Biochemist: The target is a haloacid dehalogenase-like hydrolase. Its sequence, possibly one domain of the full protein, is: MNVILDLDETIINTHLSRTFTPRHFKRAKLFHYKMMSKKYIVIARPGLEAFLDWLFANFTVSVWTAATRAYAFFVIKYFIMNNPNRVPLYIFSSEHCCASQKKGKSHKDLSILYKRFPHQYSPHNTVIIDDREDICEHQKKNSYCIPPFFFLKHKSYNDMELKKVKKFLKNFS
The starting binder, a 74-residue minibinder, is: MRALWKLFKKGLSIKDANKFFAIYSIFQPLSPELREGKLNIEEVRSEIFKKAKEEGLSEEIAELIFEAVKEAIK
Every structure and every effect on binding discussed here is computed by a structural model, so it is likely but has not been measured.
In the first round the replacement is F8L, in helix 1 of the binder. F8 sits against the target's F73, I76, K77 and M81, and its backbone hydrogen-bonds to K77. Suppose someone swapped in F8L. Would that be an upgrade for binding?

Structural biologist: No, a downgrade is predicted, and F8 stays. The model can't place L8 with confidence, so its contacts can't be read. My inference is that leucine, smaller and without an aromatic ring, fills this greasy site less well.

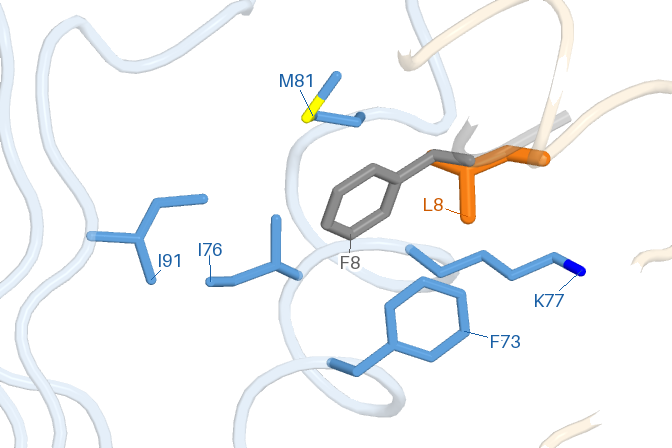
Close-up of F8L laid onto the earlier design's pose, with the old side chain gray, the new one orange, and target residues F73, I76, K77, M81 and I91 blue. Each close-up shows one of several predicted models, with close polar atoms joined by dashes; a bond that most other predictions lack is treated as absent in the text.

Biochemist: Next is E36K, near the end of helix 2. E36 has no steady contact with the target, though the target's K115 and R116 are in the neighbourhood. How should the E36K variant be ranked against the working design in binding the target?

Structural biologist: Below it, by prediction, so E36 is kept. K36 has no reliable placement either. Charge offers a plausible reason: a lysine brings a positive charge towards a positive patch of the target, where glutamate brought a negative one.

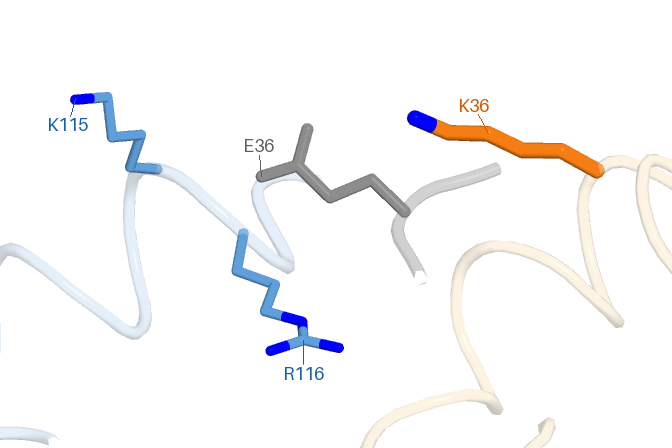
Close-up of E36K laid onto the earlier design's pose, with target residues K115 and R116.

Biochemist: Back to helix 1, for W5Y. W5 lies against the target's M81 and P84, and its side chain hydrogen-bonds to the backbone of M81. Were the binder to carry W5Y, how would it fare against the target relative to the working design?

Structural biologist: Likely better, according to the model, so Y5 joins the working design. Y5 still rests on M81 and P84, but the hydrogen bond to M81 is gone. The contacts therefore don't explain the gain; perhaps the smaller aromatic ring simply fits more comfortably.

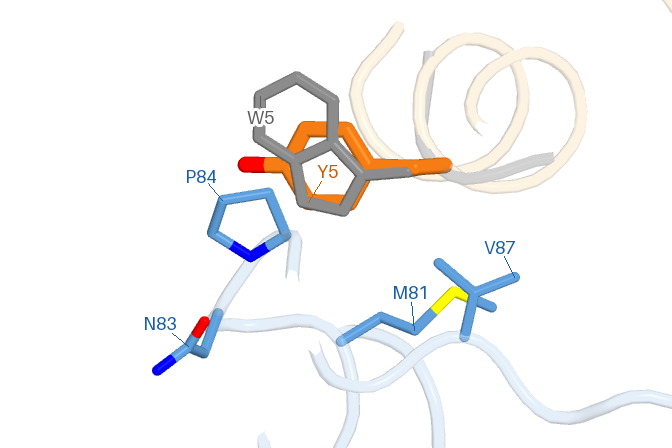
Close-up of W5Y, with target residues M81, N83, P84 and V87.

Biochemist: With Y5 in place, the next replacement is M1L, in the loop at the start of the chain. M1 leans on the target's V87. We would like to know, if possible, whether the M1L variant should be considered a downgrade from the working design.

Structural biologist: Yes, and a large one is predicted, so M1 remains. L1 loses V87 and makes only slight contact with P84. Leucine is greasy too, but it is shorter-reaching than methionine, which may be why V87 is lost. That alone hardly accounts for so big a drop.

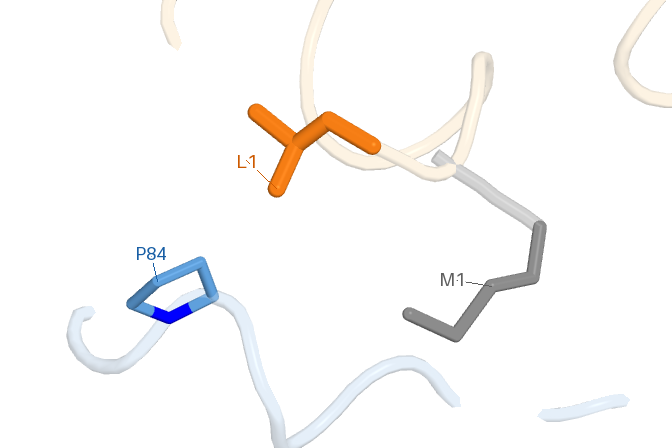
Close-up of M1L, with the old binder laid onto the new pose and target residue P84 shown.

Biochemist: This round combines three: L4F + Y5F + E36Q. L4 packs against the target's M81 and V87, Y5 against M81 and P84, and E36 now hydrogen-bonds to H119. Does L4F + Y5F + E36Q improve binding, or is it a liability?

Structural biologist: It's a serious liability by prediction, and all three are dropped. None of the new side chains gets a dependable placement. Extra bulk at 4, a lost hydroxyl at 5 and a lost charge at 36 are all candidates, and this round can't separate them.

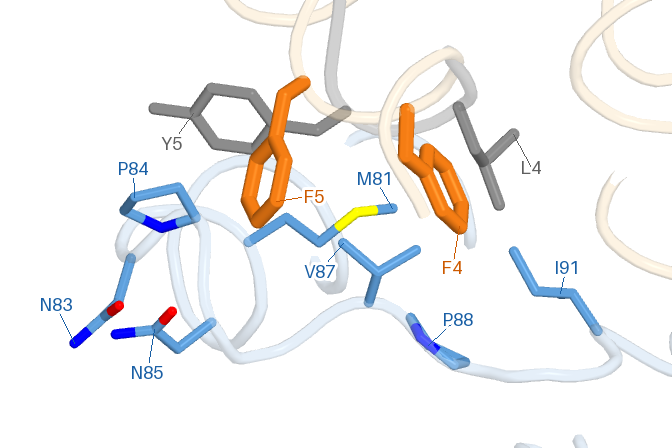
Close-up of Y5F and L4F laid onto the earlier design's pose, with target residues M81, N83, P84, N85, V87, P88 and I91.

Biochemist: Position 8 again, this time F8Y. In the working design F8 touches the target's F73, I76, K77, M81 and now I91, with its backbone still bonded to K77. Suppose someone swapped in F8Y. Would that be an upgrade for binding?

Structural biologist: No, a large downgrade is expected, and F8 stays. Y8 keeps F73, I76, K77 and M81 but loses I91 and the backbone hydrogen bond to K77. Tyrosine keeps the ring, so the likely problem is its polar hydroxyl in mostly greasy surroundings.

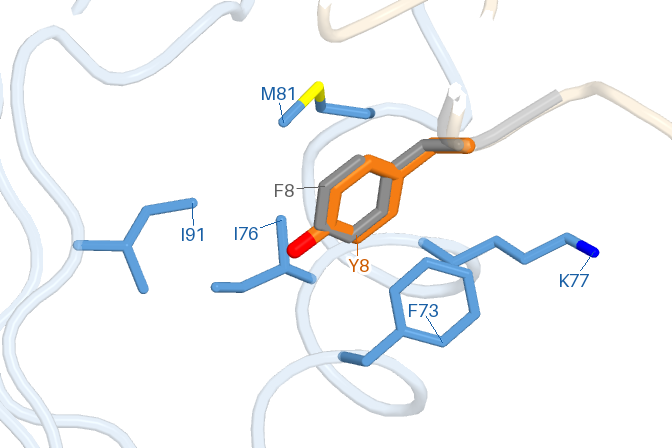
Close-up of F8Y, with target residues F73, I76, K77, M81 and I91.

Biochemist: Now a pair in helix 2, F21R + S31I. F21 packs against the target's R69 and I91, while S31 only grazes Y90. How should the F21R + S31I variant be ranked against the working design in binding the target?

Structural biologist: Far below it, the model predicts, so neither is carried forward. Neither new side chain is placed with confidence. An arginine at 21 would put positive charge beside the target's R69, a reasonable suspect, but S31I came along and its share is unknown.

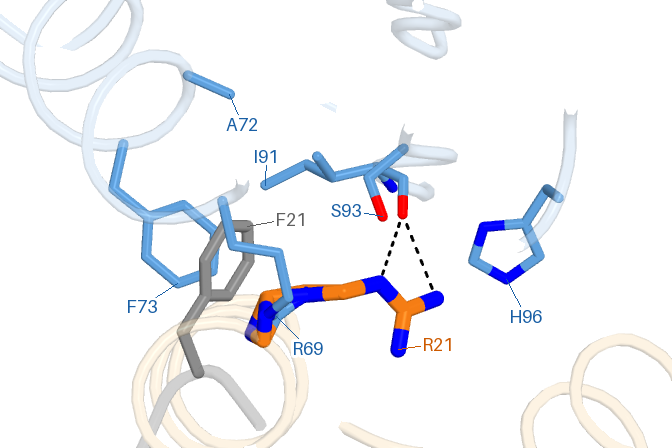
Close-up of F21R, with target residues R69, A72, F73, I91, S93 and H96.

Biochemist: Another pair, Y5F + E33D. Y5 still sits on the target's M81 and P84, and E33, in helix 2, has no steady target contact. Were the binder to carry Y5F + E33D, how would it fare against the target relative to the working design?

Structural biologist: Likely much worse, in the model's estimate, and both are set aside. The new residues have no trustworthy placement. Phenylalanine differs from tyrosine only by the missing hydroxyl, so that may matter, although Y5 shows no hydrogen bond to the target that would explain it. E33D can't be cleared on this evidence alone.

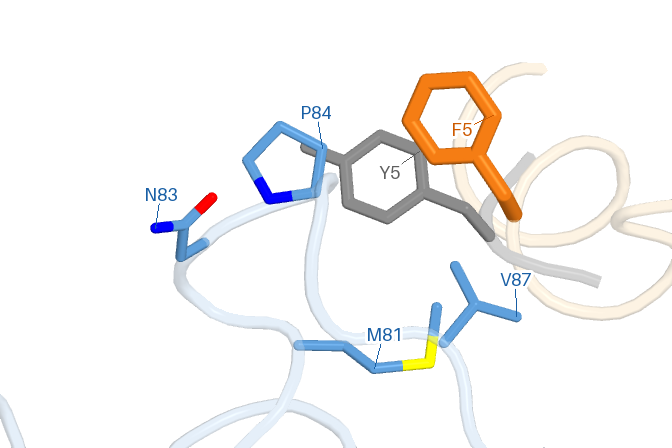
Close-up of Y5F, with target residues M81, N83, P84 and V87.

Biochemist: I14E is next, at the start of helix 2. I14 makes only marginal contact with the target's A70. We would like to know, if possible, whether the I14E variant should be considered a downgrade from the working design.

Structural biologist: No, an upgrade is predicted, and E14 is carried forward. Its own contact is still marginal, now with S37. Y5 gains N83, but F8 loses I91 and its backbone bond to K77, and A22 loses R69. That tally doesn't explain the gain. Perhaps a charged side chain is simply more at ease than isoleucine where there is so little greasy contact to make.

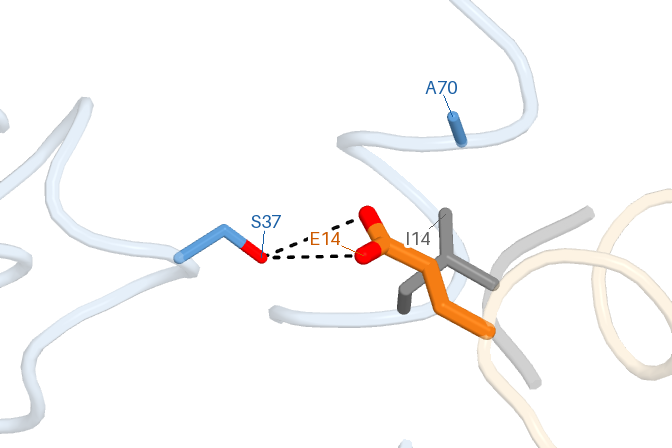
Close-up of I14E, with target residues S37 and A70.

Biochemist: With E14 aboard, E33D comes up by itself. E33 now forms a salt bridge with the target's R116. Does E33D improve binding, or is it a liability?

Structural biologist: Neither; it's predicted to be neutral, so E33 stays. D33 keeps the salt bridge, as one would expect when one acid replaces another. Elsewhere F8 regains I91 while S31 loses a hydrogen bond to Y90. This also makes Y5F the likelier culprit in the earlier pair, though the background has changed since.

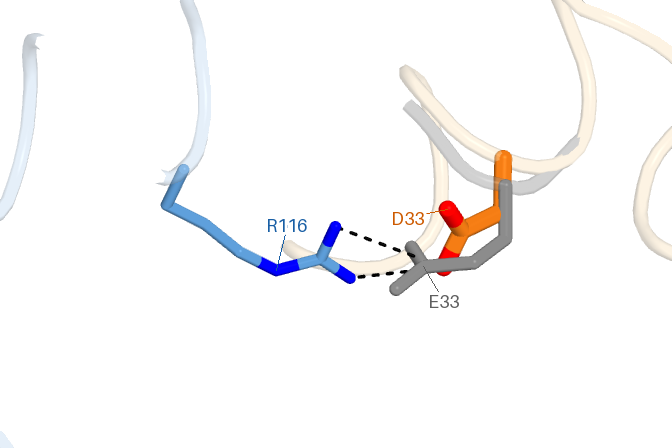
Close-up of E33D, with target residue R116.

Biochemist: Two more in helix 2: F21M + P29E. F21 packs against the target's R69, F73 and I91, and P29's backbone hydrogen-bonds to R116. Suppose someone swapped in F21M + P29E. Would that be an upgrade for binding?

Structural biologist: Yes, an upgrade by prediction, and both are kept. M21 holds the same three neighbours. E29 keeps the backbone bond to R116, adds a side-chain hydrogen bond to H96 and rests on F117. A polar, acidic side chain plausibly suits that spot better than proline, but the pair was tested together, so neither can claim the gain.

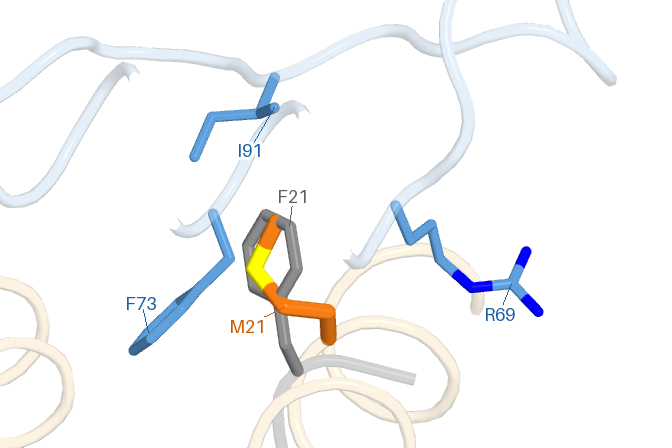
Close-up of F21M, with target residues R69, F73 and I91.

Biochemist: The working design now has M21 and E29. The next replacement is K9Q, in helix 1, where K9's side chain hydrogen-bonds to the backbone of the target's M81. How should the K9Q variant be ranked against the working design in binding the target?

Structural biologist: Level with it, the model suggests, so K9 stays. Q9 makes the same hydrogen bond, which probably explains the tie: the site seems to need a polar side chain more than a positive charge.

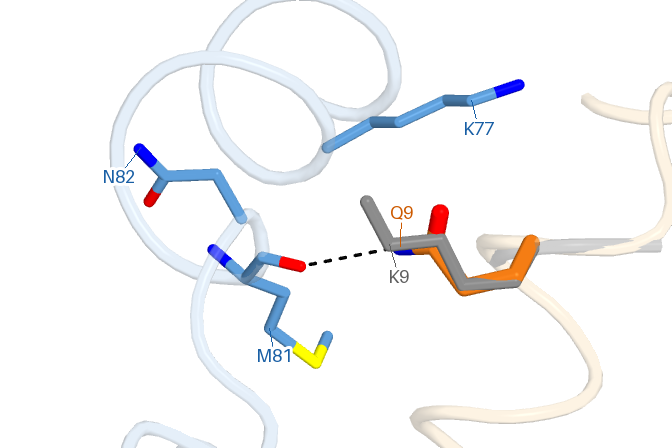
Close-up of K9Q, with target residues K77, M81 and N82.

Biochemist: Now three at once: N18E + L30K + A72L. N18, in helix 2, lightly touches the target's R69 and A70; L30, also in helix 2, brushes R116; A72, in helix 4, just reaches L89 and Y90. Were the binder to carry N18E + L30K + A72L, how would it fare against the target relative to the working design?

Structural biologist: Likely better, by the model's reckoning, and all three are carried forward. E18 forms a salt bridge with R69 and a side-chain hydrogen bond to the backbone of A70. L72 packs firmly against L89 and Y90, while K30 brushes R116 much as leucine did. Opposite charge at 18 and added greasy bulk at 72 are the probable contributors, but their shares can't be divided.

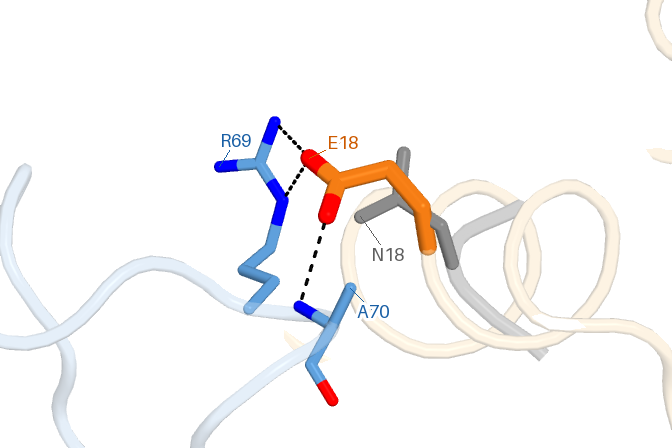
Close-up of N18E, with target residues R69 and A70.

Biochemist: On that background comes F20M + E29S + L72Q. F20 packs against the target's F73, E29 has a salt bridge and a backbone hydrogen bond with R116 and also touches F117, and L72 covers L89 and Y90. We would like to know, if possible, whether the F20M + E29S + L72Q variant should be considered a downgrade from the working design.

Structural biologist: No, essentially a lateral move is predicted, and none is adopted. M20 stays on F73. S29 gives up the salt bridge but keeps the backbone bond and gains a hydrogen bond to H96. Q72 bonds to the backbone of L89 and still touches Y90. New polar contacts may be offsetting the lost ones.

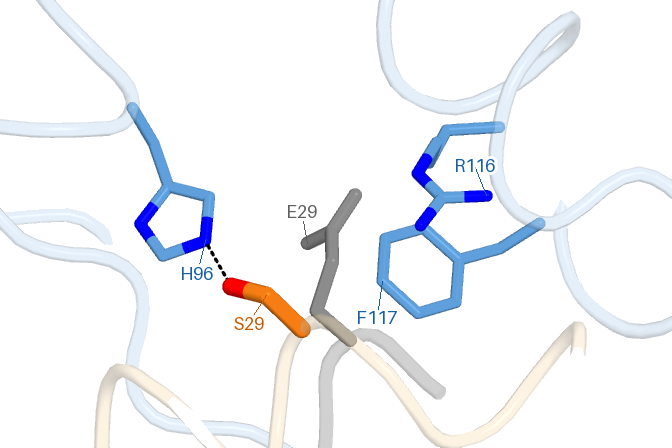
Close-up of E29S, with target residues H96, R116 and F117.

Biochemist: Next, M1G + E33D + R35K. M1 no longer has a steady target contact, E33 has its salt bridge with R116, and R35, in helix 2, packs against H119. Does M1G + E33D + R35K improve binding, or is it a liability?

Structural biologist: Neither; the prediction is neutral, so the working design is unchanged. D33 and K35 both lose their target contacts, and G1 only grazes V87. L12 gains F73 while R2 loses V87. The contacts would suggest some harm, so they don't explain the tie.

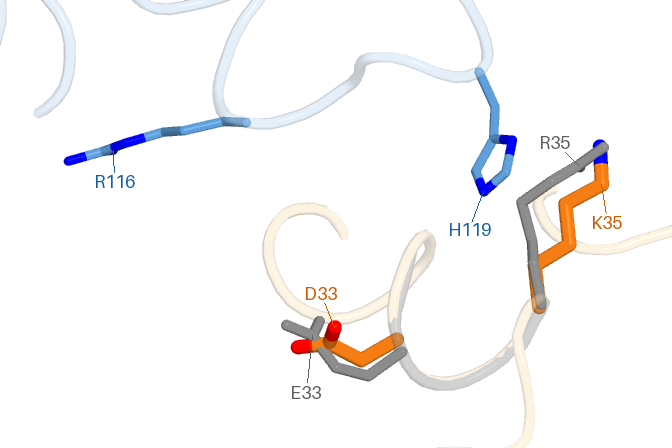
Close-up of E33D and R35K, with target residues R116 and H119.

Biochemist: M1G returns with a different partner: M1G + S25N. M1 is still without steady contact, and S25, in helix 2, lightly touches the target's E95 and H96. Suppose someone swapped in M1G + S25N. Would that be an upgrade for binding?

Structural biologist: No, more of a wash in the model's view, and neither is kept. N25 hydrogen-bonds to S93, but R2 loses V87 again, and G1 merely skims it. The new polar contact may be offset by that loss.

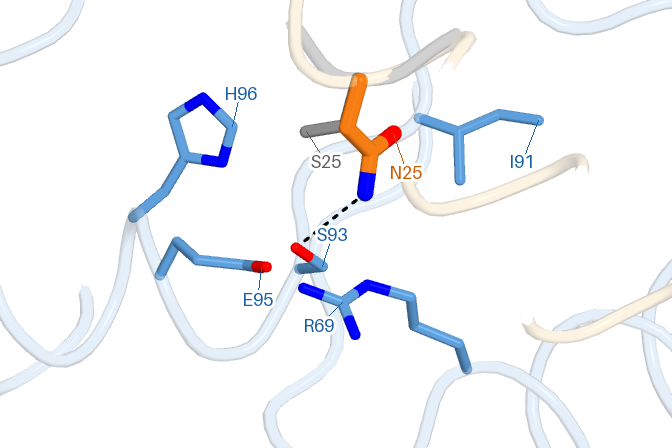
Close-up of S25N, with target residues R69, I91, S93, E95 and H96.

Biochemist: Then K6E, in helix 1, where K6 has no steady contact with the target. How should the K6E variant be ranked against the working design in binding the target?

Structural biologist: Level with it, by prediction, so K6 stays. E6 makes no target contact either, which is probably why reversing the charge matters so little. Elsewhere, K9's backbone gains a bond to K77 and P32 loses H119.

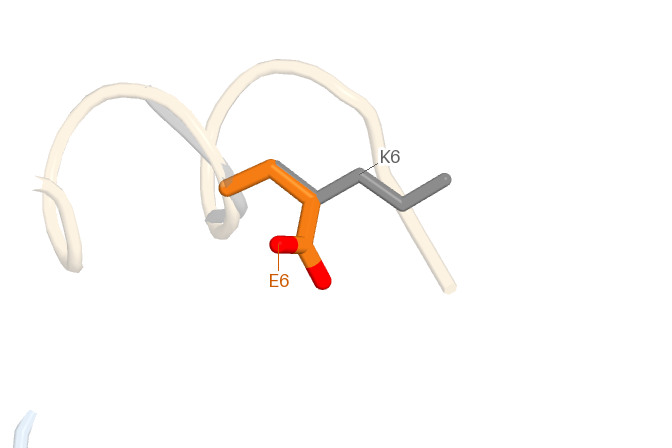
Close-up of K6E, with no target residue close enough to be drawn.

Biochemist: Which design ends up best, and what does this target want from a binder?

Structural biologist: The best is the one carrying W5Y + I14E + F21M + P29E + N18E + L30K + A72L, predicted to bind far better than the start. Its sequence is: MRALYKLFKKGLSEKDAEKFMAIYSIFQEKSPELREGKLNIEEVRSEIFKKAKEEGLSEEIAELIFEAVKELIK

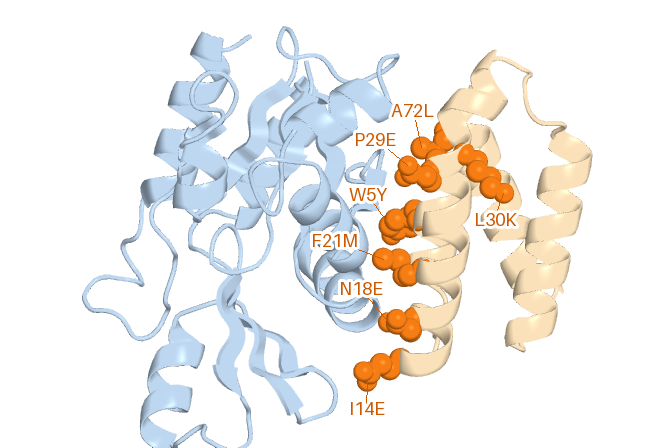
The whole final complex, target pale blue and binder pale orange, with the side chains that differ from the start as orange spheres.

Structural biologist: The predictions favor a greasy core with charge around it. Position 8 wants phenylalanine against the target's F73, I76, K77 and M81; both leucine and tyrosine fare worse. Position 5 favors tyrosine over tryptophan, and probably over phenylalanine, which failed only in company. Position 20 needs a greasy side chain on F73, and methionine seems tolerable. At 21, methionine or phenylalanine can sit by R69 and F73, while arginine is suspect.

Biochemist: And the charged positions?

Structural biologist: The target's R69 and R116 favor acidic partners: glutamate at 18 for R69, and at 29 and 33 for R116. The evidence for 18 and 29 comes from combined replacements, and 29 and 33 tolerate some change. Avoid lysine at 36. Glutamate beats isoleucine at 14, position 9 needs only a polar side chain that reaches M81's backbone, and 72 can be leucine or perhaps glutamine. Leucine at 1 looked harmful early on, though glycine was later tolerated in combinations. Position 6, away from the target, appears free to vary.